# Fitting an antibody to a charged surface on a VOC family protein

How do you grip a surface where acidic and basic side chains sit close together, beside stretches that offer little more than backbone? Every charged group we cover gives up some water and needs something in return. That is the problem at this site on our target, a VOC family protein from the Terrabacteria group.

Here is the target sequence, possibly one domain of the protein: MRITGIDHIVLTVRSIETSIDFYSRVLGMGVITFGHGRTALRFGDQKINLHAADDPIAPHATQPIPGSADLCLVADGTIDEIREHLAAKAVPVELGPVKRTGAQGTICSLYVRGP

And here is our starting antibody Fv: VH: DVQLQESGPSLVKPSQTLSLTCSVTGDSVTNDFWSWIRKFPGNRLEYMGYVNLNGLAYYNPSLKSRISITRDTSKNQYYLDLNSVTTEDTATYYCANTSGSYWGQGTLVTVSA VL: DIVLTQSPATLSVTPGNSVSLSCRASQSVENLLHWYQQKSHESPRLLIKYATIRASGIPSRFRGRGRGTRFRLSINSVETEDFGMYFCQQFTPGGETFGGGTKLEIK

This is the structural model for those sequences.
């Protein structure tokens, strides 16, 4: 038996609605609902499940706290096109462009803060 | 429980700046993305832009040289300024949150000499 | 800009019958599309969010479908309070746009 991938992760957020606005309007993720009112963000063949910090859905992380997760997302386009897009959407870039070691080799990264 | 109310002049002269206020009650203006949308005669809707959680604004590119959207957290308000207006800017102006769940009642602004 | 084309422009229906309204996008919008109703002298009312999810307080006779470029709003057994304008809105990263609307009127 061996692990072959990540099916999804869970983000704990201050507000599901404002997180949806960020991830959909800025990053182009789709929005899906599952179970009884649960929300996920869809992109490619993957998803991110959202939990509200004030009502996390059990079972959950031991410390379900907003701001506790870092994600590296892969986007299409050149680094300059992505930077220009973030500027047009008024999303501050905290660091970058910088080179980093990714899972499939060297990548160029821009760092932003989610809500 | 969240309520939005537009306020400002109903008549503006060409070449002047159209300035509107949206007053937000029932939630903090820092807790959502807040937008301005206008409806022209003939039922055409145009998205003008929004202010984000950081108080920074996105603008429709067709308006970007003339538009400013700002907020004041102490008054729990956000604002639209549209410079150099013409008669083509005559419309009903709405404030709304970006999810579309909450809308003001709209204010008709007429641009004429 | 992503163009949203709504059809038909006007739809006449007898109360009790069902209708389907179309919204087509010039390029994929994923499911980042909302439907609004606007009656005379009222603000837009959110009906369907993210193509398929009814907004709070919206009756079950309203149903949204679609993903990508083709979207539909269905109203089963139209009631007299349903007459008015219906707009689709997309909000992908390329910018926010509205469709031109469909007027639903009594036959």
């Amino acid at each position: 038996m061996r692990i072959t991938g990540i099916d999804h992760i869970v983000l704990t957020v201050r507000s599901i609605e404002t997180s949806i606005d960020f991830y959909s309007r800025v990053l182009g993720m789709g929005v899906i609902t599952f179970g009884h009112g649960r929300t996920a963000l869809r992109f490619g063949d993957q998803k991110i499940n959202l939990h509200a910090a004030d009502d996390p859905i059990a079972p959950h992380a031991t410390q379900p706290i907003p701001g506790s997760a870092d994600l590296c997302l892969v986007a299409d386009g050149t680094i300059d096109e992505i930077r220009e897009h973030l500027a047009a959407k008024a999303v501050p870039v905290e660091l970058g462009p910088v080179k980093r070691t990714g899972a499939q080799g060297t990548i160029c990264s821009l760092y932003v803060r989610g809500p | 429980d969240v309520q939005l109310q537009e306020s400002g002049p109903s008549l503006v002269k060409p070449s002047q700046t159209l300035s509107l206020t949206c007053s937000v009650t029932g939630d903090s203006v820092t807790n959502d993305f807040w937008s301005w949308i206008r409806k022209f005669p003939g039922n055409r809707l145009e998205y003008m832009g929004y202010v984000n959680l950081n108080g920074l604004a996105y603008y429709n590119p067709s308006l970007k040289s003339r538009i400013s959207i700002t907020r004041d957290t102490s008054k729990n308000q956000y604002y639209l300024d549209l410079n150099s207006v013409t008669t083509e800017d005559t419309a009903t102006y709405y404030c709304a949150n970006t999810s579309g769940s909450y809308w003001g009642q709209g204010t008709l602004v007429t641009v004429s000499a | 800009d992503i163009v949203l084309t709504q059809s038909p422009a006007t739809l006449s229906v007898t109360p009790g019958n069902s209708v389907s309204l179309s919204c087509r996008a010039s390029q994929s919008v994923e499911n980042l599309l909302h439907w609004y109703q606007q009656k005379s002298h009222e603000s837009p009312r959110l009906l369907i969010k993210y193509a398929t999810i009814r907004a709070s307080g919206i009756p079950s006779r309203f149903r949204g479908r679609g993903r990508g470029t083709r979207f539909r709003l269905s109203i089963n057994s139209v009631e007299t309070e349903d007459f008015g304008m219906y707009f689709c809105q997309q909000f992908t990263p390329g910018g926010e746009t509205f469709g031109g609307g469909t007027k639903l009127e009594i036959k």

Antibody residues carry H: for the heavy chain or L: for the light, numbered sequentially along each chain. Target residues have no prefix. Every structure, and every verdict on whether binding rises, falls or holds, comes from computation rather than measurement. Each candidate is built from and compared with the best design so far, which we call the template.

## 1. L:E30A + L:T92E

We begin with L:E30A + L:T92E, and predicted binding is reduced. In CDR-L1, L:E30 rests against G30 and forms a salt bridge with R42; alanine does neither. L:T92 only grazes R25 and K89, and its replacement finds no steady partner. Heavy-chain contacts also shift around R14, T18 and D21. The lost salt bridge is a plausible cause, though the changes come together. We keep the starting template.

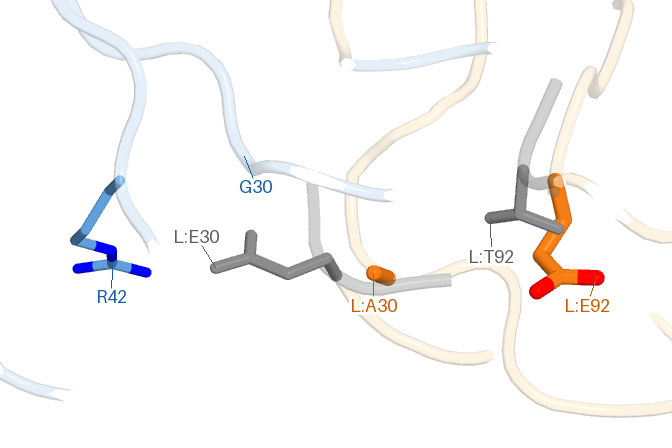
L:E30A + L:T92E beside G30 and R42, with old side chains gray, new ones orange and target residues blue. Each close-up shows one of several predicted models, with close polar atoms joined by dashes; the text goes by what most predictions agree on, which may be fewer bonds.

## 2. L:G95S

L:G95S is predicted to diminish binding sharply. This CDR-L3 glycine hardly reaches K89, yet with serine the antibody can no longer be placed reliably on the target. So slight a contact cannot explain that. Perhaps the loop needs a backbone shape that glycine adopts most easily.

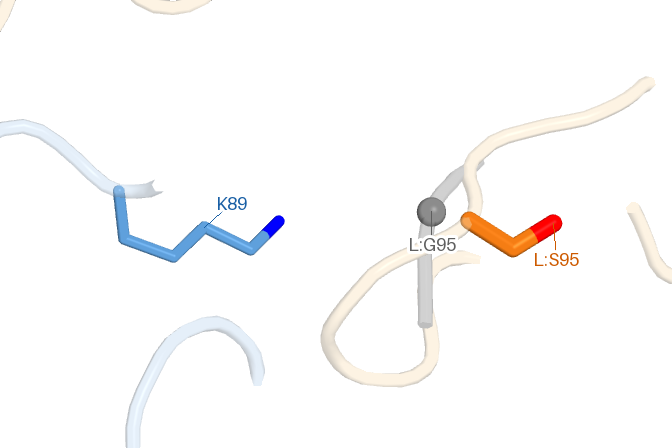
L:G95S near the target's K89.

## 3. L:F91S

With L:F91S, predicted binding is improved, and we have a new template. Both side chains lie against R25 from CDR-L3, so the contacts offer no clear explanation. One possibility is that a small polar group leaves the arginine more room than a phenyl ring does.

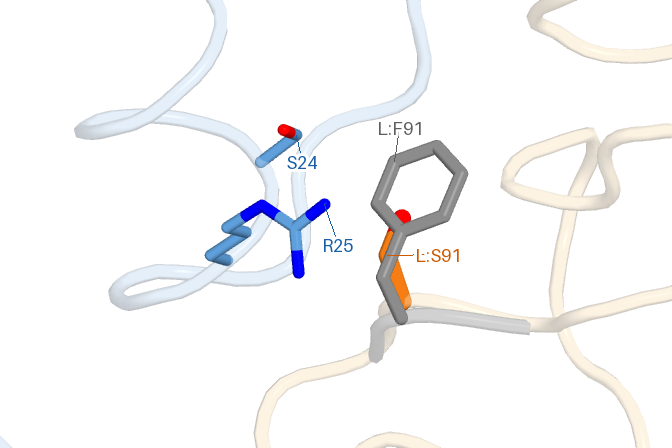
L:F91S with S24 and R25.

## 4. H:L53I + H:T98N

H:L53I + H:T98N leaves predicted binding essentially unchanged. In CDR-H2, isoleucine keeps leucine's contact with T18 but loses P115. In CDR-H3, asparagine sits against R25 as threonine does and retains the backbone hydrogen bond to it. The pair seems tolerated, but a tie does not replace the template.

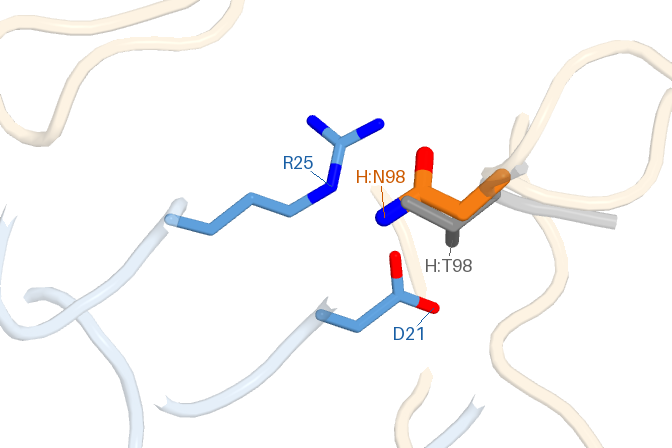
H:T98N beside D21 and R25.

## 5. L:L32H + L:S91N

The candidate with L:L32H + L:S91N is expected to be a much weaker binder. In the template, L:L32 of CDR-L1 fits against S24 and G28, while L:S91 meets R25. The candidate has no dependable binding geometry, so we cannot read new contacts or say which change is responsible.

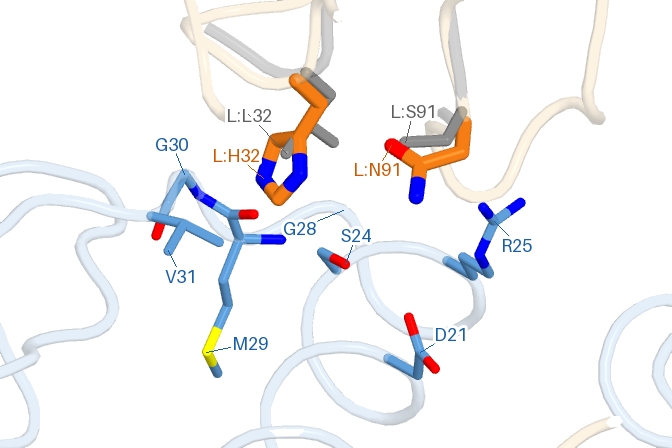
L:L32H + L:S91N laid onto the template's pose, near D21, S24, R25 and G28 through V31.

## 6. L:L32H + L:E96D

For L:L32H + L:E96D, predicted binding is greatly reduced. The original L:E96, in CDR-L3, lies along R25 and forms a salt bridge with it, but again the new complex is too uncertain to interpret. Suspicion falls on the histidine shared with the previous candidate: a rigid, polar ring may fit poorly where leucine meets S24 and G28. Neither candidate isolates it, however.

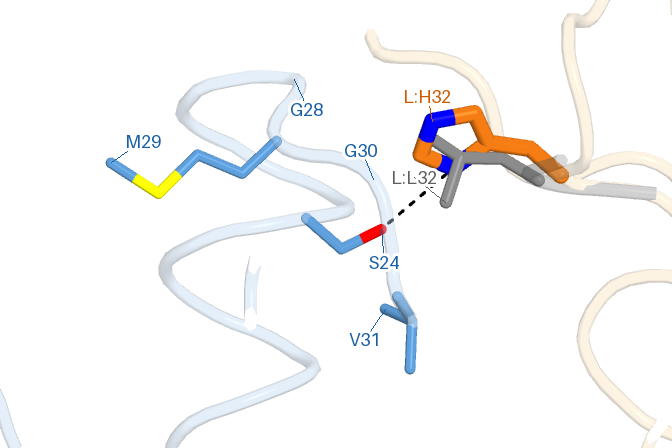
L:L32H with S24 and G28 through V31.

## 7. H:N31S

Predicted binding is about unchanged by H:N31S. This CDR-H1 asparagine only brushes R14 and T18, and serine just brushes T18. Exchanging small polar groups at the rim apparently matters little, and the template stays.

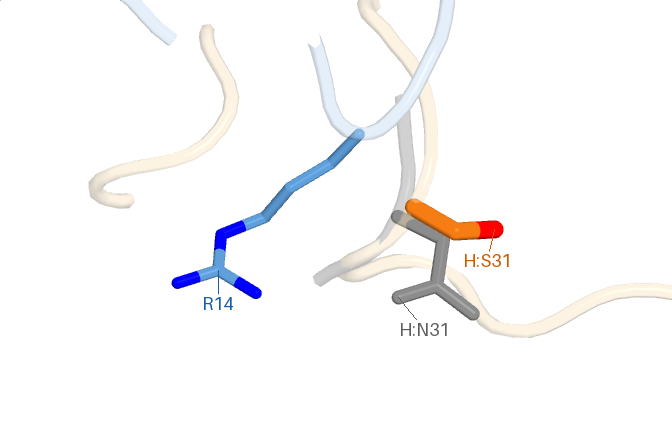
H:N31S near R14.

## 8. H:T98E

H:T98E is predicted to diminish binding substantially. Glutamate stays against R25 and gains a salt bridge to it, but the backbone hydrogen bond disappears. L:S91 also loses R25, while L:P93 picks up H85. Since L:E96 already pairs with this arginine and D21 is nearby, another carboxylate may cost more to bury than it repays. A new salt bridge is no guarantee of a gain.

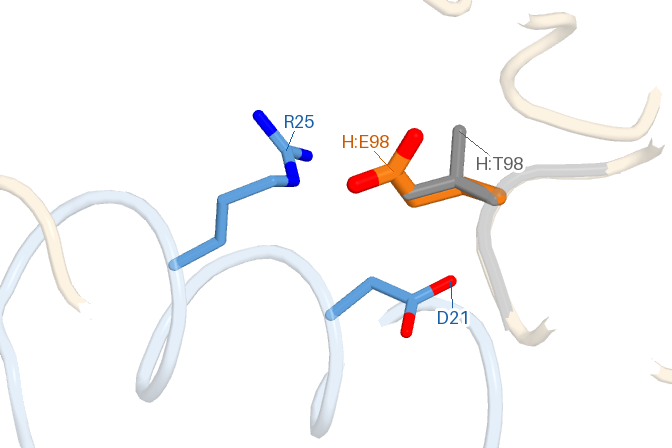
H:T98E beside D21 and R25.

## 9. H:F33Y + L:E96D

H:F33Y + L:E96D is predicted to boost binding, and both changes enter the template. In CDR-H1, phenylalanine scarcely reaches T18 and D21, whereas tyrosine settles against both; its hydroxyl may suit that polar patch. Aspartate keeps the salt bridge to R25 without glutamate's packing. We cannot divide the credit, but aspartate is acceptable here, which adds to our suspicion of the histidine in candidate 6.

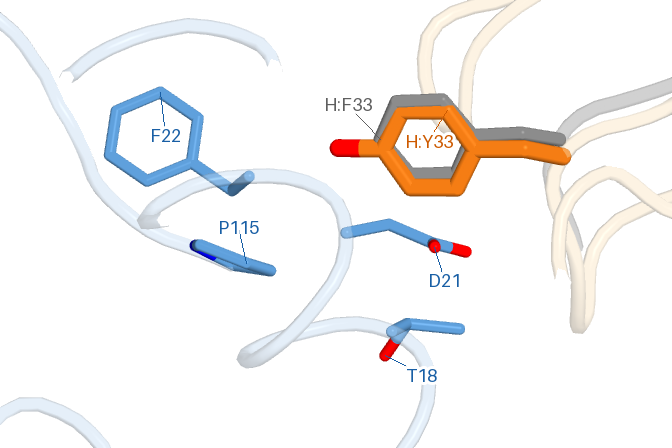
H:F33Y among T18, D21, F22 and P115.

## 10. H:S101F + L:P93Y

With H:S101F + L:P93Y, we expect a far weaker binder. H:S101, in CDR-H3, skims E17, while phenylalanine makes no lasting contact. Tyrosine at L:93 keeps R25, G28 and the backbone hydrogen bond to K89, but trades V26 for H85.

Elsewhere, H:Y50 gains R25 and H:D32 is no longer close to E17, but H:S99 loses its packing and hydrogen bond with E17. That loss, or the removal of proline's restraint on CDR-L3, could contribute.

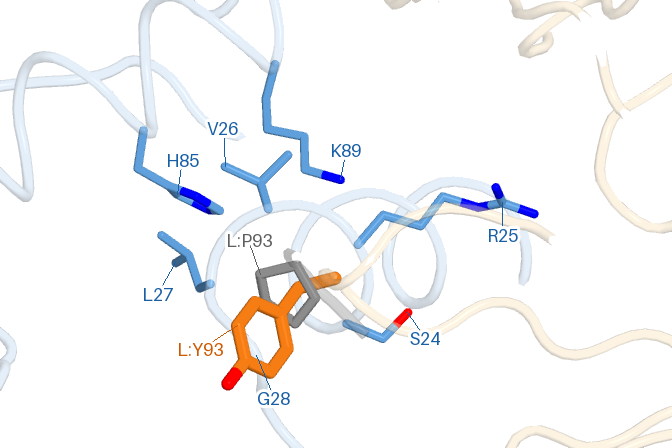
L:P93Y with S24 through G28, H85 and K89.

## 11. H:D32N + H:L56N

After H:D32N + H:L56N, predicted binding is roughly unchanged, so neither is kept. H:D32, in CDR-H1, holds a negative charge near E17 and D21. Asparagine removes that conflict but makes only glancing contact with E17 and T18. In CDR-H2, H:56 switches from P92 to A90, and H:Y50 gains R25. Either removing the charge is not enough, or the second change offsets the benefit.

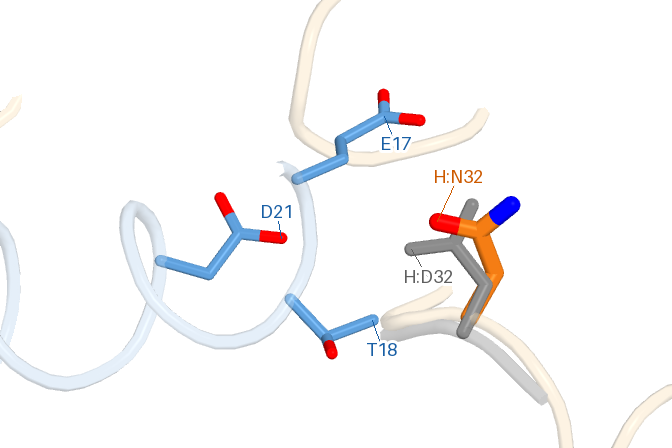
H:D32N near E17, T18 and D21.

## 12. H:Y50S

H:Y50S leaves predicted binding practically unchanged. The tyrosine is at the edge of contact with R25, V26 and K89, and serine has no stable partner. H:S99 loses its hold on E17, while H:D32 is relieved of its closeness to that same acid. These effects may cancel. The template stands.

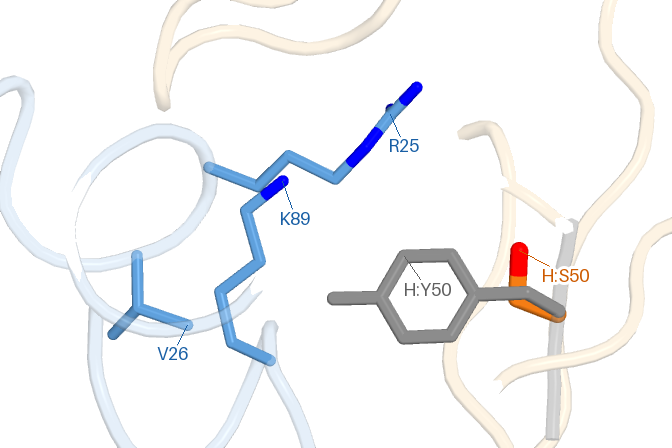
H:Y50S with R25, V26 and K89.

## 13. L:I53V

With L:I53V, predicted binding is effectively unchanged. Isoleucine in CDR-L2 leans on T33, and valine, one carbon smaller, hardly reaches it. This contact seems to contribute little, and we stay with isoleucine.

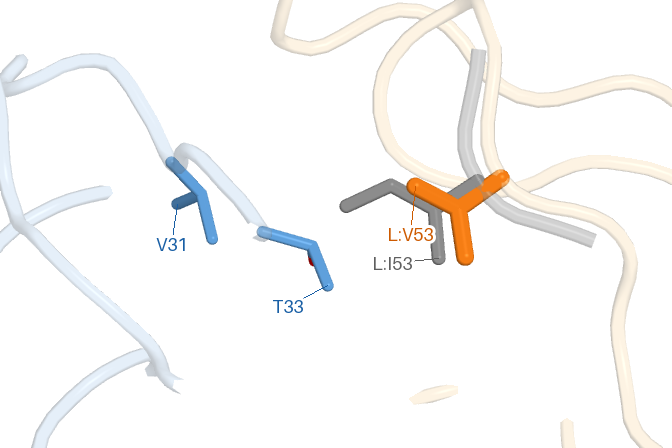
L:I53V beside V31 and T33.

## 14. H:D32L

H:D32L is expected to give a stronger binder, and it becomes the template. The carboxylate near E17 and D21 is gone, and leucine lies against E17. In addition, H:N97 gains a hydrogen bond to E17, and H:Y50 meets R25.

Why might this differ from the asparagine in candidate 11? Both remove the repulsion, but leucine also packs, plausibly along the glutamate's methylene groups. The comparison is only suggestive, because asparagine comes with a second change.

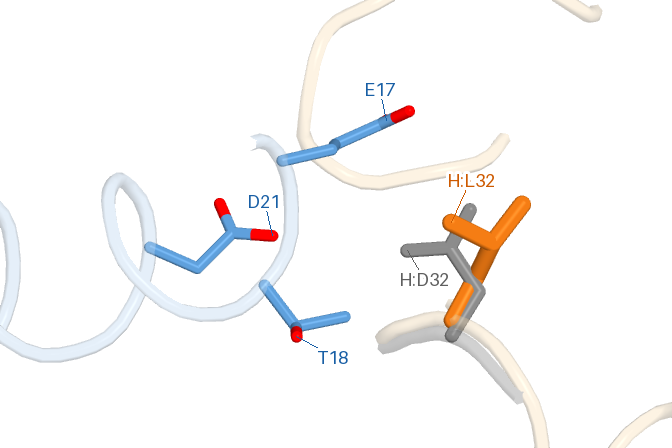
H:D32L near E17, T18 and D21.

## 15. L:Y50M

Predicted binding is reduced by L:Y50M. This CDR-L2 tyrosine spans I20 on a helix and V31 on a strand, while methionine reaches only V31. L:L32 also loses G28, and L:P93 loses the target's L27. A broad ring probably covers this hydrophobic patch better than a flexible chain, so the template keeps its tyrosine.

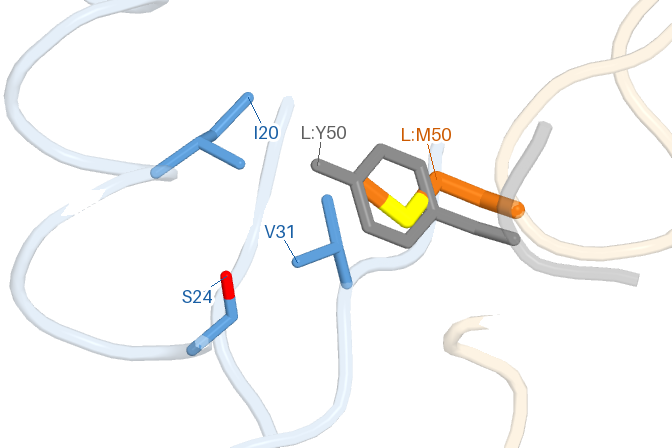
L:Y50M with I20, S24 and V31.

## 16. L:L32Y

L:L32Y is predicted to diminish binding severely. Leucine's fit against S24 and G28 gives way to a complex that cannot be modelled with confidence. This time the position is changed alone. Together with the histidine candidates, it suggests that a ring does not fit so close to the target's backbone.

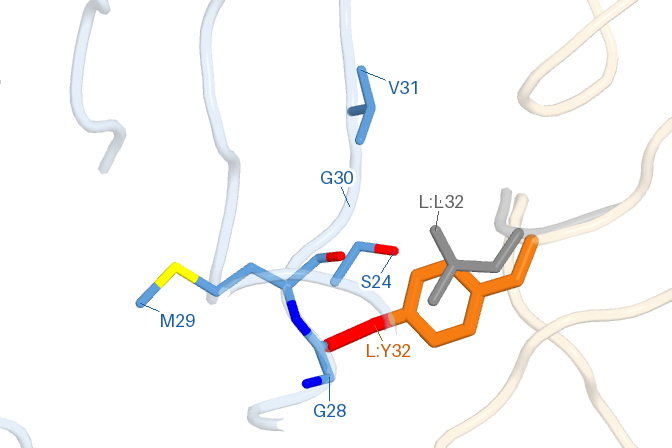
L:L32Y with S24 and G28 through V31.

## 17. H:L32W + L:S91L

H:L32W + L:S91L is expected to make a weaker binder. Tryptophan still meets E17, and leucine still meets R25. However, the hydrogen bond from H:N97 to E17 and the contact of H:Y50 with R25 both vanish. Extra bulk at either position may disturb its neighbours, and neither change is kept.

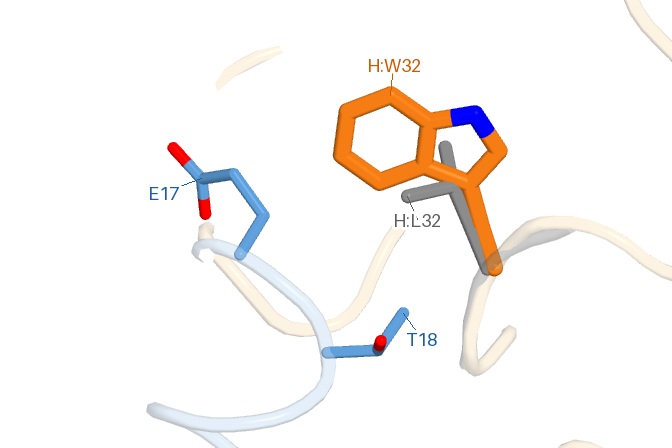
H:L32W beside E17 and T18.

## 18. L:E30Y

With L:E30Y, predicted binding is reduced. Tyrosine replaces neither the contact with G30 nor the salt bridge to R42. Framework residue L:R67 also stops resting on R42, H:Y50 loses R25, and L:P93 loses L27. Since the alanine in candidate 1 also loses its hold here, charge seems to matter more than size.

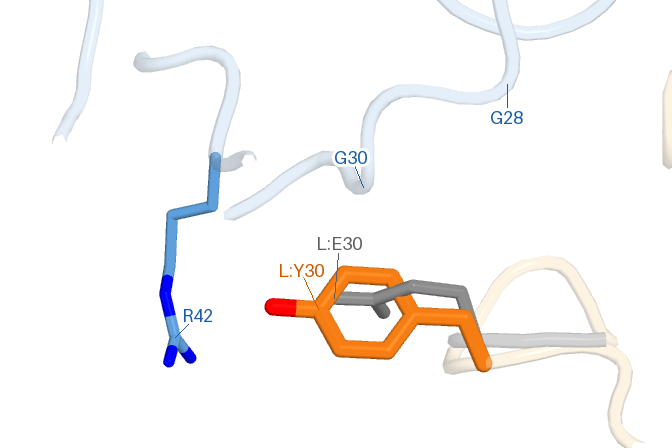
L:E30Y near G28, G30 and R42.

## What this target wants

The best design overall is candidate 14, carrying H:D32L + H:F33Y + L:F91S + L:E96D. Its predicted binding is greatly improved over the start, and its interface is modelled with confidence.

Here is its sequence: VH: DVQLQESGPSLVKPSQTLSLTCSVTGDSVTNLYWSWIRKFPGNRLEYMGYVNLNGLAYYNPSLKSRISITRDTSKNQYYLDLNSVTTEDTATYYCANTSGSYWGQGTLVTVSA VL: DIVLTQSPATLSVTPGNSVSLSCRASQSVENLLHWYQQKSHESPRLLIKYATIRASGIPSRFRGRGRGTRFRLSINSVETEDFGMYFCQQSTPGGDTFGGGTKLEIK

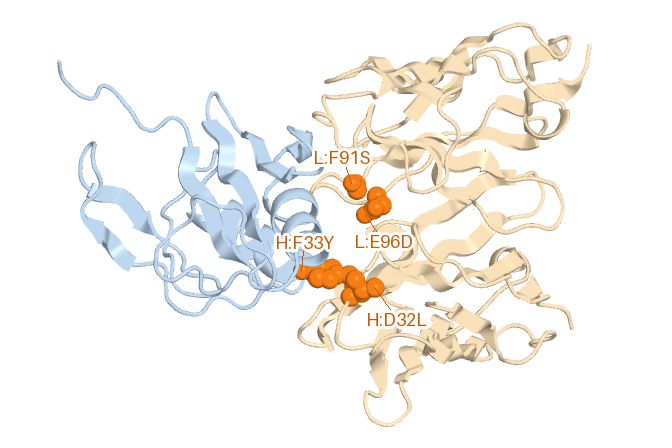
The whole final complex, with the target pale blue, the antibody pale orange and side chains that differ from the start as orange spheres.

The predictions favor surrounding R25 with an acidic partner at L:96, a small serine at L:91, proline at L:93 and a neutral residue at H:98 that preserves the backbone hydrogen bond. Across E17, T18 and D21, they favor uncharged partners: leucine at H:32, hydrogen bonds from H:N97, H:T98 and H:S99, and possibly tyrosine at H:33, which is never tested alone.

Toward the strands, the preferred arrangement is leucine at L:32 against S24 and G28, tyrosine at L:50 across I20 and V31, and glutamate at L:30 facing R42. There appears to be more freedom at H:31, H:50 and L:53.

The predictions argue against rings at L:32, bulk at L:91, acids at H:32 or H:98, and replacing L:G95 even with serine. Above all, they favor judging each charge by its whole neighbourhood, including the charges the antibody already places there.